# Fitting a minibinder to a bacterial phosphohydrolase

An arginine, one of an adjacent pair, stands out beside a leucine-rich patch on the target, a bacterial phosphohydrolase. All structures and binding outcomes here are computed rather than measured, and may be mistaken.

Target sequence: MKNNKHYAAVRRFYGDRRAARSGALLISHIDEGLALLDEIGAPEQAKEAFCLHPLVQDDSALLAALASASLFAESQPDPVVVLLAMEYRRVANDYLAHHCEGADDAIALSCVDEVNQMLIADKIQNRKDFERFHLGKHADSDKLQLYFGNWLRRLGVSEERYAQLCERVGPAHG

Starting binder: DDDKDEDKDEDDDEELKKIFKDIDDEVHRFILKALKKGRNSGDSEYVKKYIKKVLKLLLKALKLLK

Structure prediction before any mutation:
């Protein structure tokens, strides 16, 4: 995966930037998510699209990526991979943390398995970082815990499976 | 961390949001069509047509920044 042009695109996009709260390199989210996708047996195109998703996720990122031509001129991403990343954007943005109201919140999934696999990897990795660096430290901790729980329940990831996947990624990612 | 800066630049931002909503809807409609036609037949050329439509909408968005 590290020699893949889609990984090169996100590596360039993130550079050496770090998350504000944890101090972790933003690229480590991708590396750990790729390890999770490997663990659940996701196909190559799901991993490629997972690499691209940060470049298209919010409106300003998508617009900046296209204005700089970095997404399409330098990276020349495969059309199917772009499609998967764009569908991921649609599904993920339909339920964000600030939309969370309760345990019975409705979450729509994609009809494309690769996109739902990307969601599994993203939400597991983000929950792992949240639990490691943020849980109990901020006023939003209860809401964020519920939010991640709602996603993983909707995606069919049990608490036991979540713990197993977190353990396997910790030693093997990198 | 989830509170976006609501500093606003309203009319252009609203038009950009509408364009991105249209893009999201086109992606969804395309996914539904692709599933009904089967993924494996001609999918590369079919997807290229879709990407060209998305690029056209994105070029429209770029004009609004100028």
């Amino acid at each position: 995966m590290k020699n893949n042009k889609h990984y090169a695109a996100v590596r360039r996009f993130y550079g050496d930037r770090r998350a504000a709260r944890s101090g972790a390199l933003l690229i480590s989210h991708i590396d750990e998510g790729l390890a999770l996708l490997d663990e659940i047996g996701a196909p190559e195109q799901a991993k490629e699209a997972f690499c691209l998703h940060p470049l298209v996720q919010d409106d300003s990122a998508l617009l900046a990526a296209l204005a700089s031509a970095s997404l399409f001129a330098e990276s020349q991403p495969d059309p199917v991979v772009v499609l998967l990343a764009m569908e991921y954007r649609r599904v993920a943005n339909d339920y964000l943390a600030h939309h969370c109201e309760g345990a019975d919140d409705a979450i729509a999934l994609s009809c494309v398995d690769e996109v739902n696999q990307m969601l599994i990897a993203d939400k597991i990795q983000n929950r792992k970082d949240f639990e490691r660096f943020h849980l109990g430290k901020h006023a939003d901790s209860d809401k964020l815990q519920l939010y991640f729980g709602n996603w993983l329940r909707r995606l069919g990831v049990s608490e036991e499976r979540y713990a197993q996947l977190c353990e396997r990624v910790g030693p093997a990612h990198g | 961390d989830d509170d976006k800066d609501e500093d606003k630049d309203e009319d252009d931002d609203e038009e950009l949001k509408k364009i991105f909503k249209d893009i999201d809807d086109e992606v969804h409609r395309f996914i539904l069509k692709a599933l009904k036609k089967g993924r494996n037949s001609g999918d590369s050329e079919y997807v290229k047509k879709y990407i060209k439509k998305v690029l056209k909408l994105l070029l429209k968005a770029l004009k609004l920044l100028k």

The binder's second and third helices cover this patch, while its Asp24 and His28 meet target Arg89 and Arg90. Each step changes the baseline, the best design so far.

## Step 1

What do F20K, I23Y and H28W do to predicted affinity? They reduce it, and the baseline stays.

Binder Phe20 lay against target Asp59, Leu62 and Leu63, Ile23 grazed target Met86, and His28 hydrogen-bonded to target Arg90. The variant cannot be placed reliably. Putting a charge beside the leucines may hurt, as may losing the hydrogen bond.

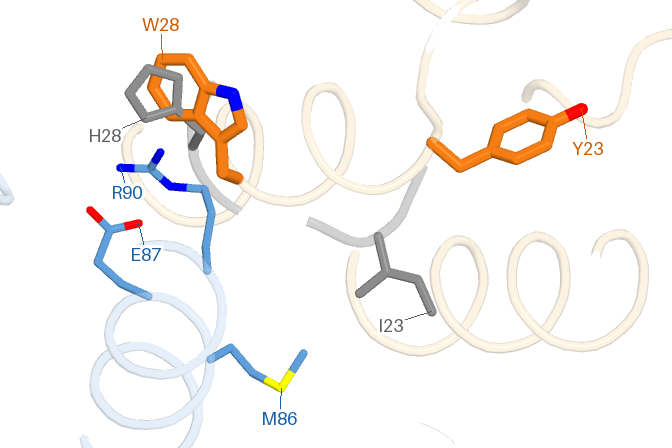
H28W and I23Y, old side chains gray and new orange, with target Met86, Glu87 and Arg90 in blue. The close-ups each come from a single predicted structure, whose polar contacts are dashed; some don't hold up in repeat predictions, and the text doesn't count them.

## Step 2

Do F20N, I31R and A61W make the binder less effective? Yes, predicted binding weakens, so they are dropped.

Binder Ile31 nestled among target Leu83, Glu87 and Val112, and Ala61 brushed target Leu63. No dependable pose emerges. Polar replacements for Phe20 and Ile31 plausibly spoil the binder's hydrophobic packing.

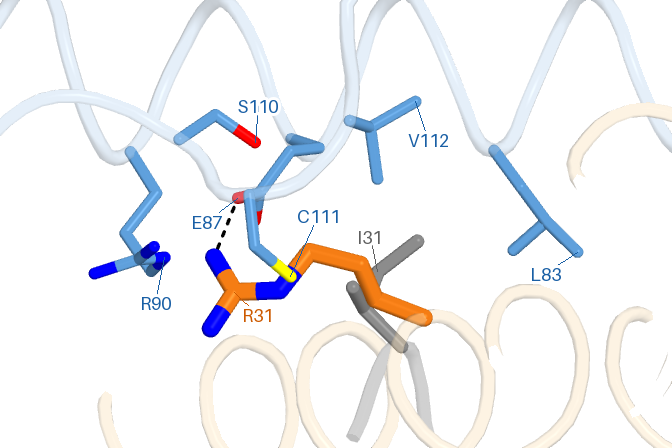
I31R with target Leu83, Glu87 and Val112.

## Step 3

Is the D2K, R39K, L55M variant better, worse or the same as the baseline? About the same in predicted binding, so it is not kept.

The pose shifts. Binder Met55 reaches target Leu66 as well as Phe72, Lys2 newly grazes target Gln57, and position 39 still lacks a steady partner. The added contacts bring no evident gain.

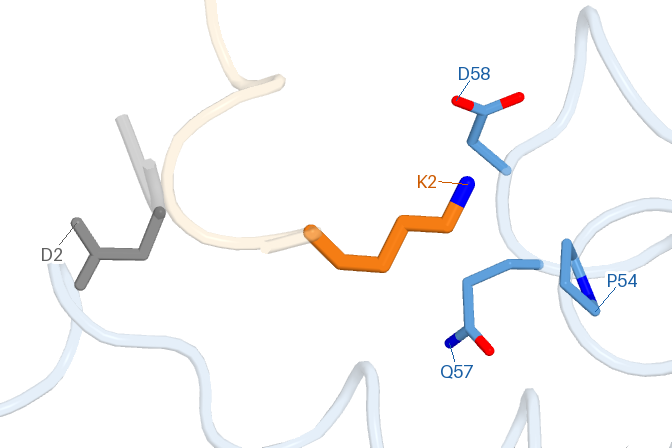
D2K near target Pro54, Gln57 and Asp58, with the old binder laid onto the new pose.

## Step 4

Where does the I23L, V27W, H28T variant land relative to the baseline? Below it in the prediction, and it is set aside.

Binder Val27 sat against target Met86 and Glu87. With no trustworthy pose, the cause is uncertain: tryptophan may be too bulky there, or binder Thr28 too short to reach target Arg90.

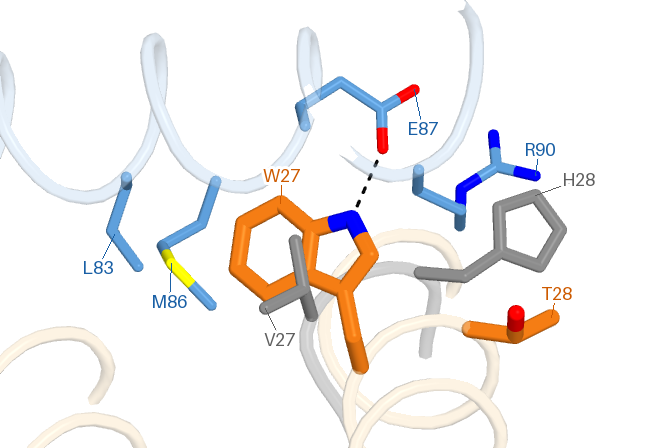
V27W and H28T with target Met86, Glu87 and Arg90.

## Step 5

What follows for target engagement from D2N, L16F and R39F? Probably no change, so the baseline stands.

Binder Phe16 rests on target Leu63, which leucine only skimmed, while binder positions 2 and 39 remain without lasting contacts. This extra packing seems to add little.

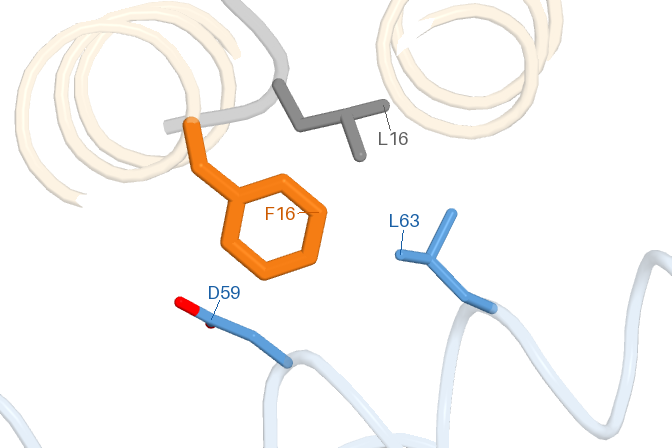
L16F with target Asp59 and Leu63.

## Step 6

What do D1L, H28E and L55A do to predicted affinity? They raise it, and all three enter the baseline.

In a shifted pose, binder Leu1 meets target His134 and Leu144, where aspartate had no steady partner. Binder Glu28 still lies against target Arg90, but a salt bridge replaces the hydrogen bond. Binder Ala55 gives up target Phe72. The charge pairing and new packing may outweigh that loss, though no change is tested alone.

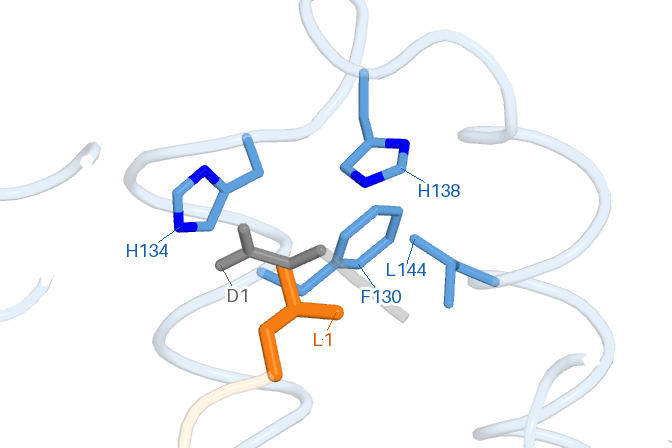
D1L near target His134 and Leu144, with the old binder laid onto the new pose.

## Step 7

Do V27F, V47I and L62I make the binder less effective? Yes, far less by prediction, and they are discarded.

Binder Val27 contacted target Met86 and Glu87, Val47 met target Pro79 and Val80, and binder Leu62 touched target Leu63. The variant finds no convincing placement. All three remain hydrophobic, which suggests a problem of shape, perhaps again a ring at position 27.

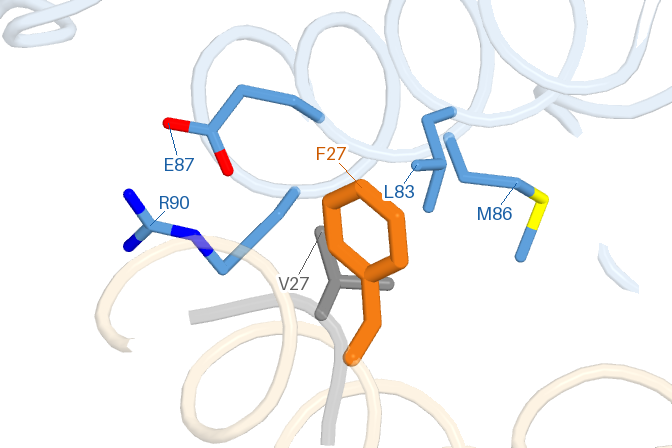
V27F with target Leu83, Met86 and Glu87.

## Step 8

Is the L1T, E6A, A61M variant better, worse or the same? Worse in predicted binding, so the baseline holds.

Binder Glu6 sat near the like-charged target Asp140, so removing it might seem helpful, yet the pose becomes uncertain. Binder Thr1 may poorly replace leucine against target His134 and Leu144, or Met61 may crowd target Leu63.

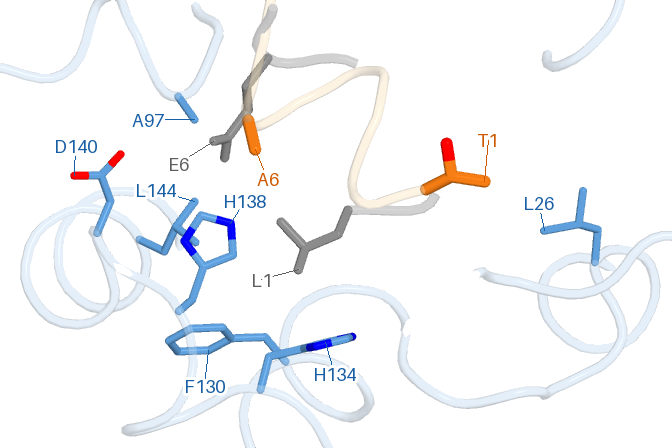
L1T and E6A near target His134, Asp140 and Leu144, with the variant laid onto the earlier pose.

## Step 9

Where does the D24E, I51L, L62V variant land? Below the baseline, as modelled, and it is dropped.

Binder Asp24 formed a salt bridge with target Arg89, Ile51 lay on target Val82, and binder Leu62 on target Leu63. No reliable pose remains. These changes preserve chemistry but alter reach or branching, and their effects cannot be separated.

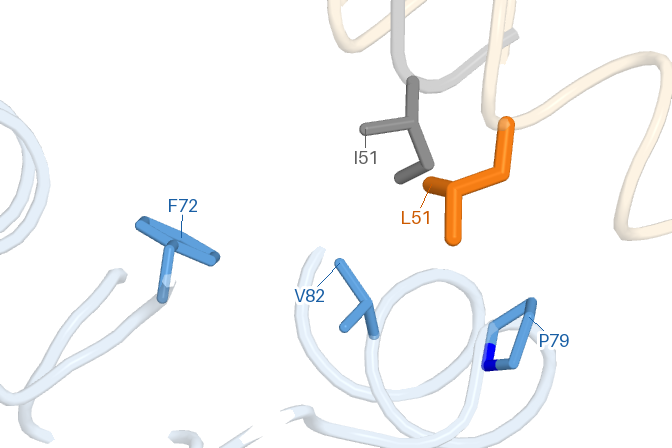
I51L with target Phe72, Pro79 and Val82.

## Step 10

How should K4R, E6K and D24N affect target engagement? They probably weaken it, and are not kept.

As the pose shifts, binder Asn24 stays against target Arg90 but loses the salt bridge to Arg89, a plausible cause. Binder positions 4 and 6, formerly near target Gln57 and Asp140, now have no stable contacts.

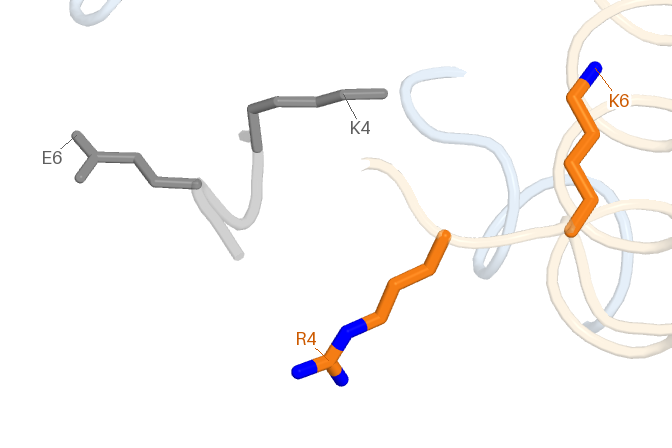
K4R and E6K, with the old binder laid onto the new pose and no target residue close enough to draw.

## Step 11

What do E28I, R39L and L58I do to predicted affinity? They reduce it sharply, leaving the baseline in place.

Isoleucine cannot reproduce the salt bridge from binder Glu28 to target Arg90. At binder position 58, its branching near the backbone may also fit target Leu62 and Leu66 less well. Without a credible pose, both explanations are inferences.

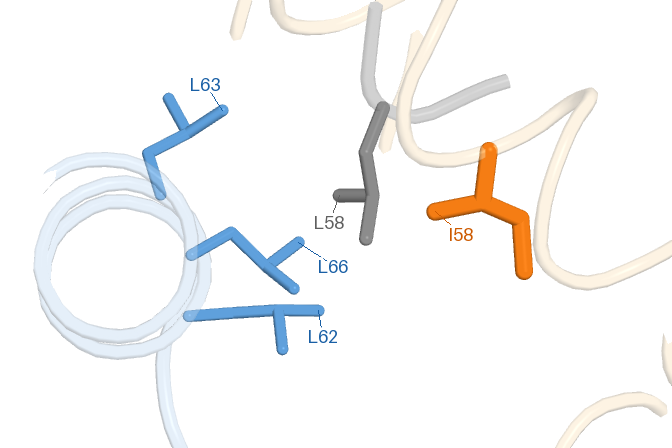
L58I near target Leu62, Leu63 and Leu66, with the variant laid onto the earlier pose.

## Step 12

Do L1I, E6M and K8R make the binder less effective? No, it is predicted to be about equally effective, and the baseline stays.

Binder Ile1 keeps target His134 and trades Leu144 for Phe130. Binder Met6 sheds a like-charge pairing and picks up target Leu144. Binder Arg8 retains target Asp58 and adds Leu96 and a salt bridge to Asp59, but approaches the positive Arg89. Binder Asp5 gains hydrogen bonds to target Ala97, Asn126 and Tyr147. These mostly favorable contacts do not explain the flat result.

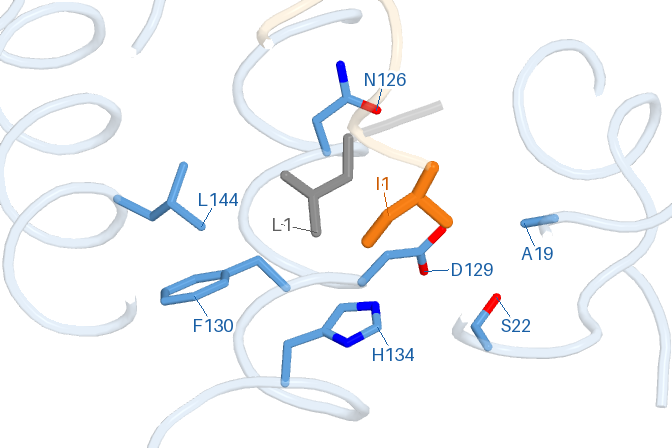
L1I with target Phe130, His134 and Leu144.

## Step 13

Is the F30Y, I51E, L58M variant better, worse or the same? Far worse in predicted binding, so it is discarded.

Binder Phe30 covered target Leu83, Ile51 met target Val82, and Leu58 lay against target Leu62 and Leu66. The variant has no clear placement. Burying a charge beside valine is probably costly, although the other changes may contribute.

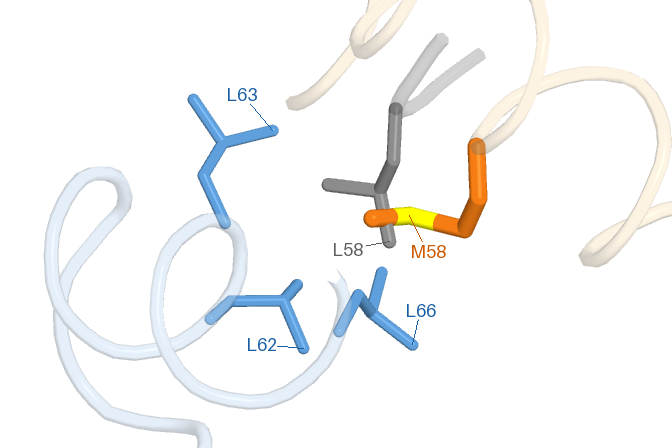
L58M with target Leu62, Leu63 and Leu66.

## Step 14

Where does the D2L, I31K, I51Q variant land? Far below the baseline in the prediction, and it goes no further.

Binder Asp2 only brushed target His29 and Asn126, whereas the two isoleucines covered target Val82, Leu83, Glu87 and Val112 between them. Making both polar may explain why no dependable pose appears.

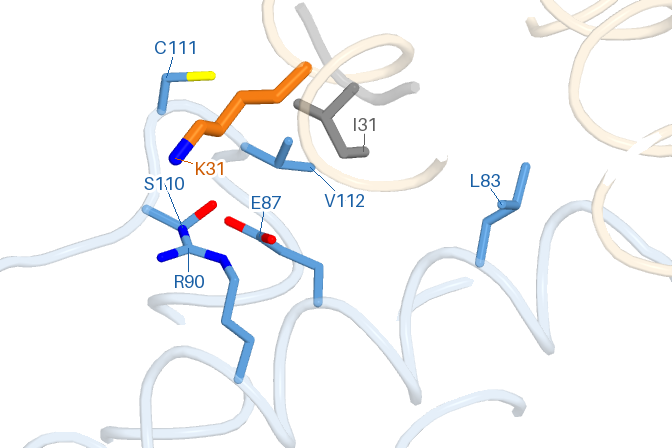
I31K with target Leu83, Glu87 and Val112.

## Step 15

What follows for target engagement from D2Q, I31K and I51Y? Probably much weaker engagement, so the baseline remains.

Again the pose is unresolved. Binder Lys31 may suit target Leu83 and Val112 poorly despite nearby Glu87, and binder Tyr51 may be too large for isoleucine's place on target Val82.

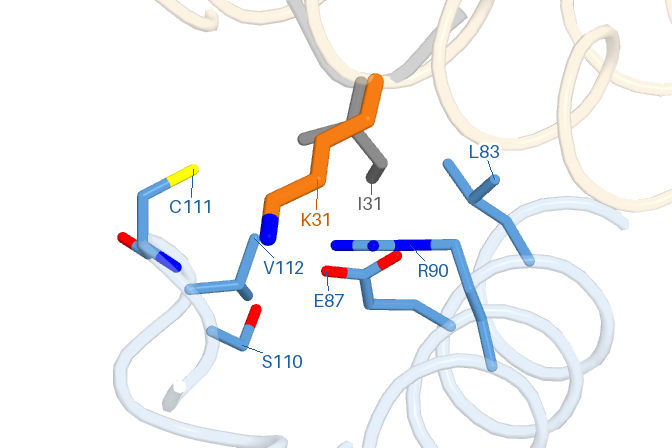
I31K near target Leu83, Glu87 and Val112, with the variant laid onto the earlier pose.

## Step 16

What do E28Y, R39M and L62R do to predicted affinity? They reduce it greatly, and are dropped.

Binder Tyr28 lacks the charge that paired with target Arg90, while binder Arg62 brings a charge to where leucine touched target Leu63. Either could explain why the variant cannot be placed reliably.

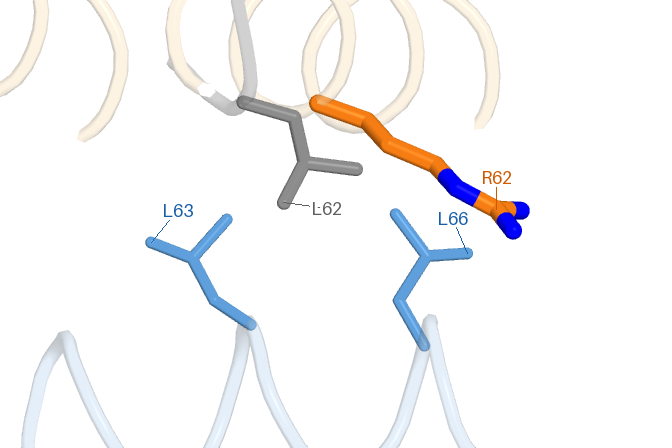
Binder change L62R with target Leu63 and Leu66.

## Step 17

Do K4R, G42W and I51L make the binder less effective? No, it is predicted to be far more effective, and all three are kept.

The pose shifts. Binder Trp42 settles on target Leu83, where glycine had no steady contact. Binder Leu51 adds target Pro79 to Val82, and position 4 loses its faint touch on target Gln57. Elsewhere, binder Arg39 gains a hydrogen bond to target Gln45, while Ser44 and Tyr50 meet target Pro79 and Met86, respectively.

Tryptophan's broad ring is a tempting explanation, since I51L and K4R appear in poorer variants in steps 9 and 10. Both of those also change binder Asp24, however, so the credit cannot be assigned.

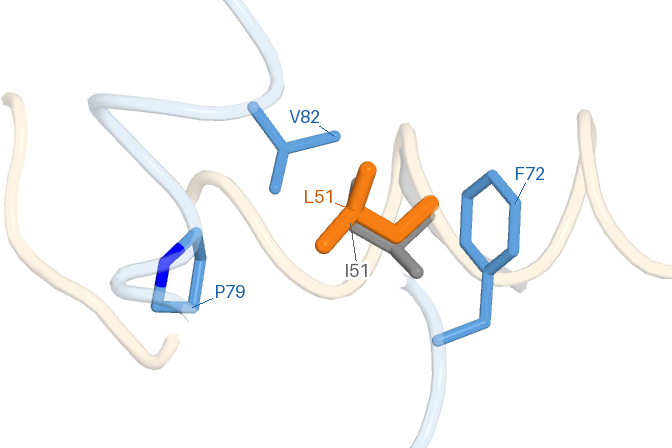
I51L with target Phe72, Pro79 and Val82.

## What this target wants

The best design comes from step 17. It carries D1L, K4R, H28E, G42W, I51L and L55A, and is predicted to bind far better than the start, with a confidently modelled interface.

Final binder: LDDRDEDKDEDDDEELKKIFKDIDDEVERFILKALKKGRNSWDSEYVKKYLKKVAKLLLKALKLLK

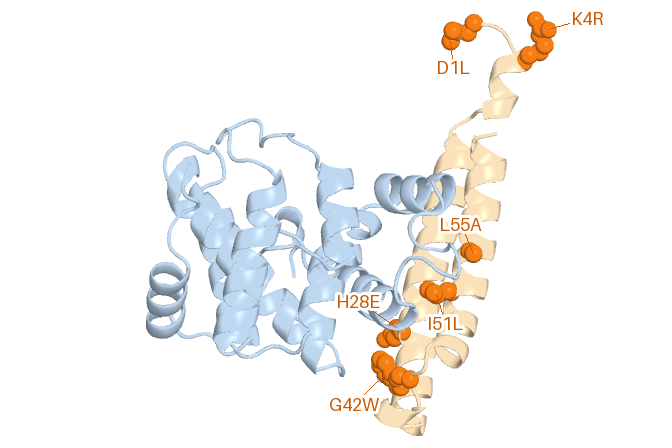
The final complex, target pale blue and binder pale orange, with side chains that differ from the start as orange spheres.

The predictions favor a hydrophobic face with an acidic edge. Binder Asp24 and Glu28 supply the acids, pairing with target Arg89 and Arg90. Binder Phe20, Leu58 and Leu62 cover target Leu62, Leu63 and Leu66. Binder Phe30, Ile31, Trp42, Val47 and Tyr50 surround target Leu83 with aromatic and aliphatic groups. A compact valine at binder position 27 sits against target Met86, and an aliphatic side chain at 51 against target Pro79 and Val82.

Because the changes come in groups, the cautions are inferences. The predictions argue against removing either acid, placing large rings at binder positions 27 or 51, or putting polar or charged side chains at 20, 31, 51 or 62. Even conservative swaps on this face can accompany weaker predicted binding, and extra contacts near the binder's N-terminus do not reliably improve it.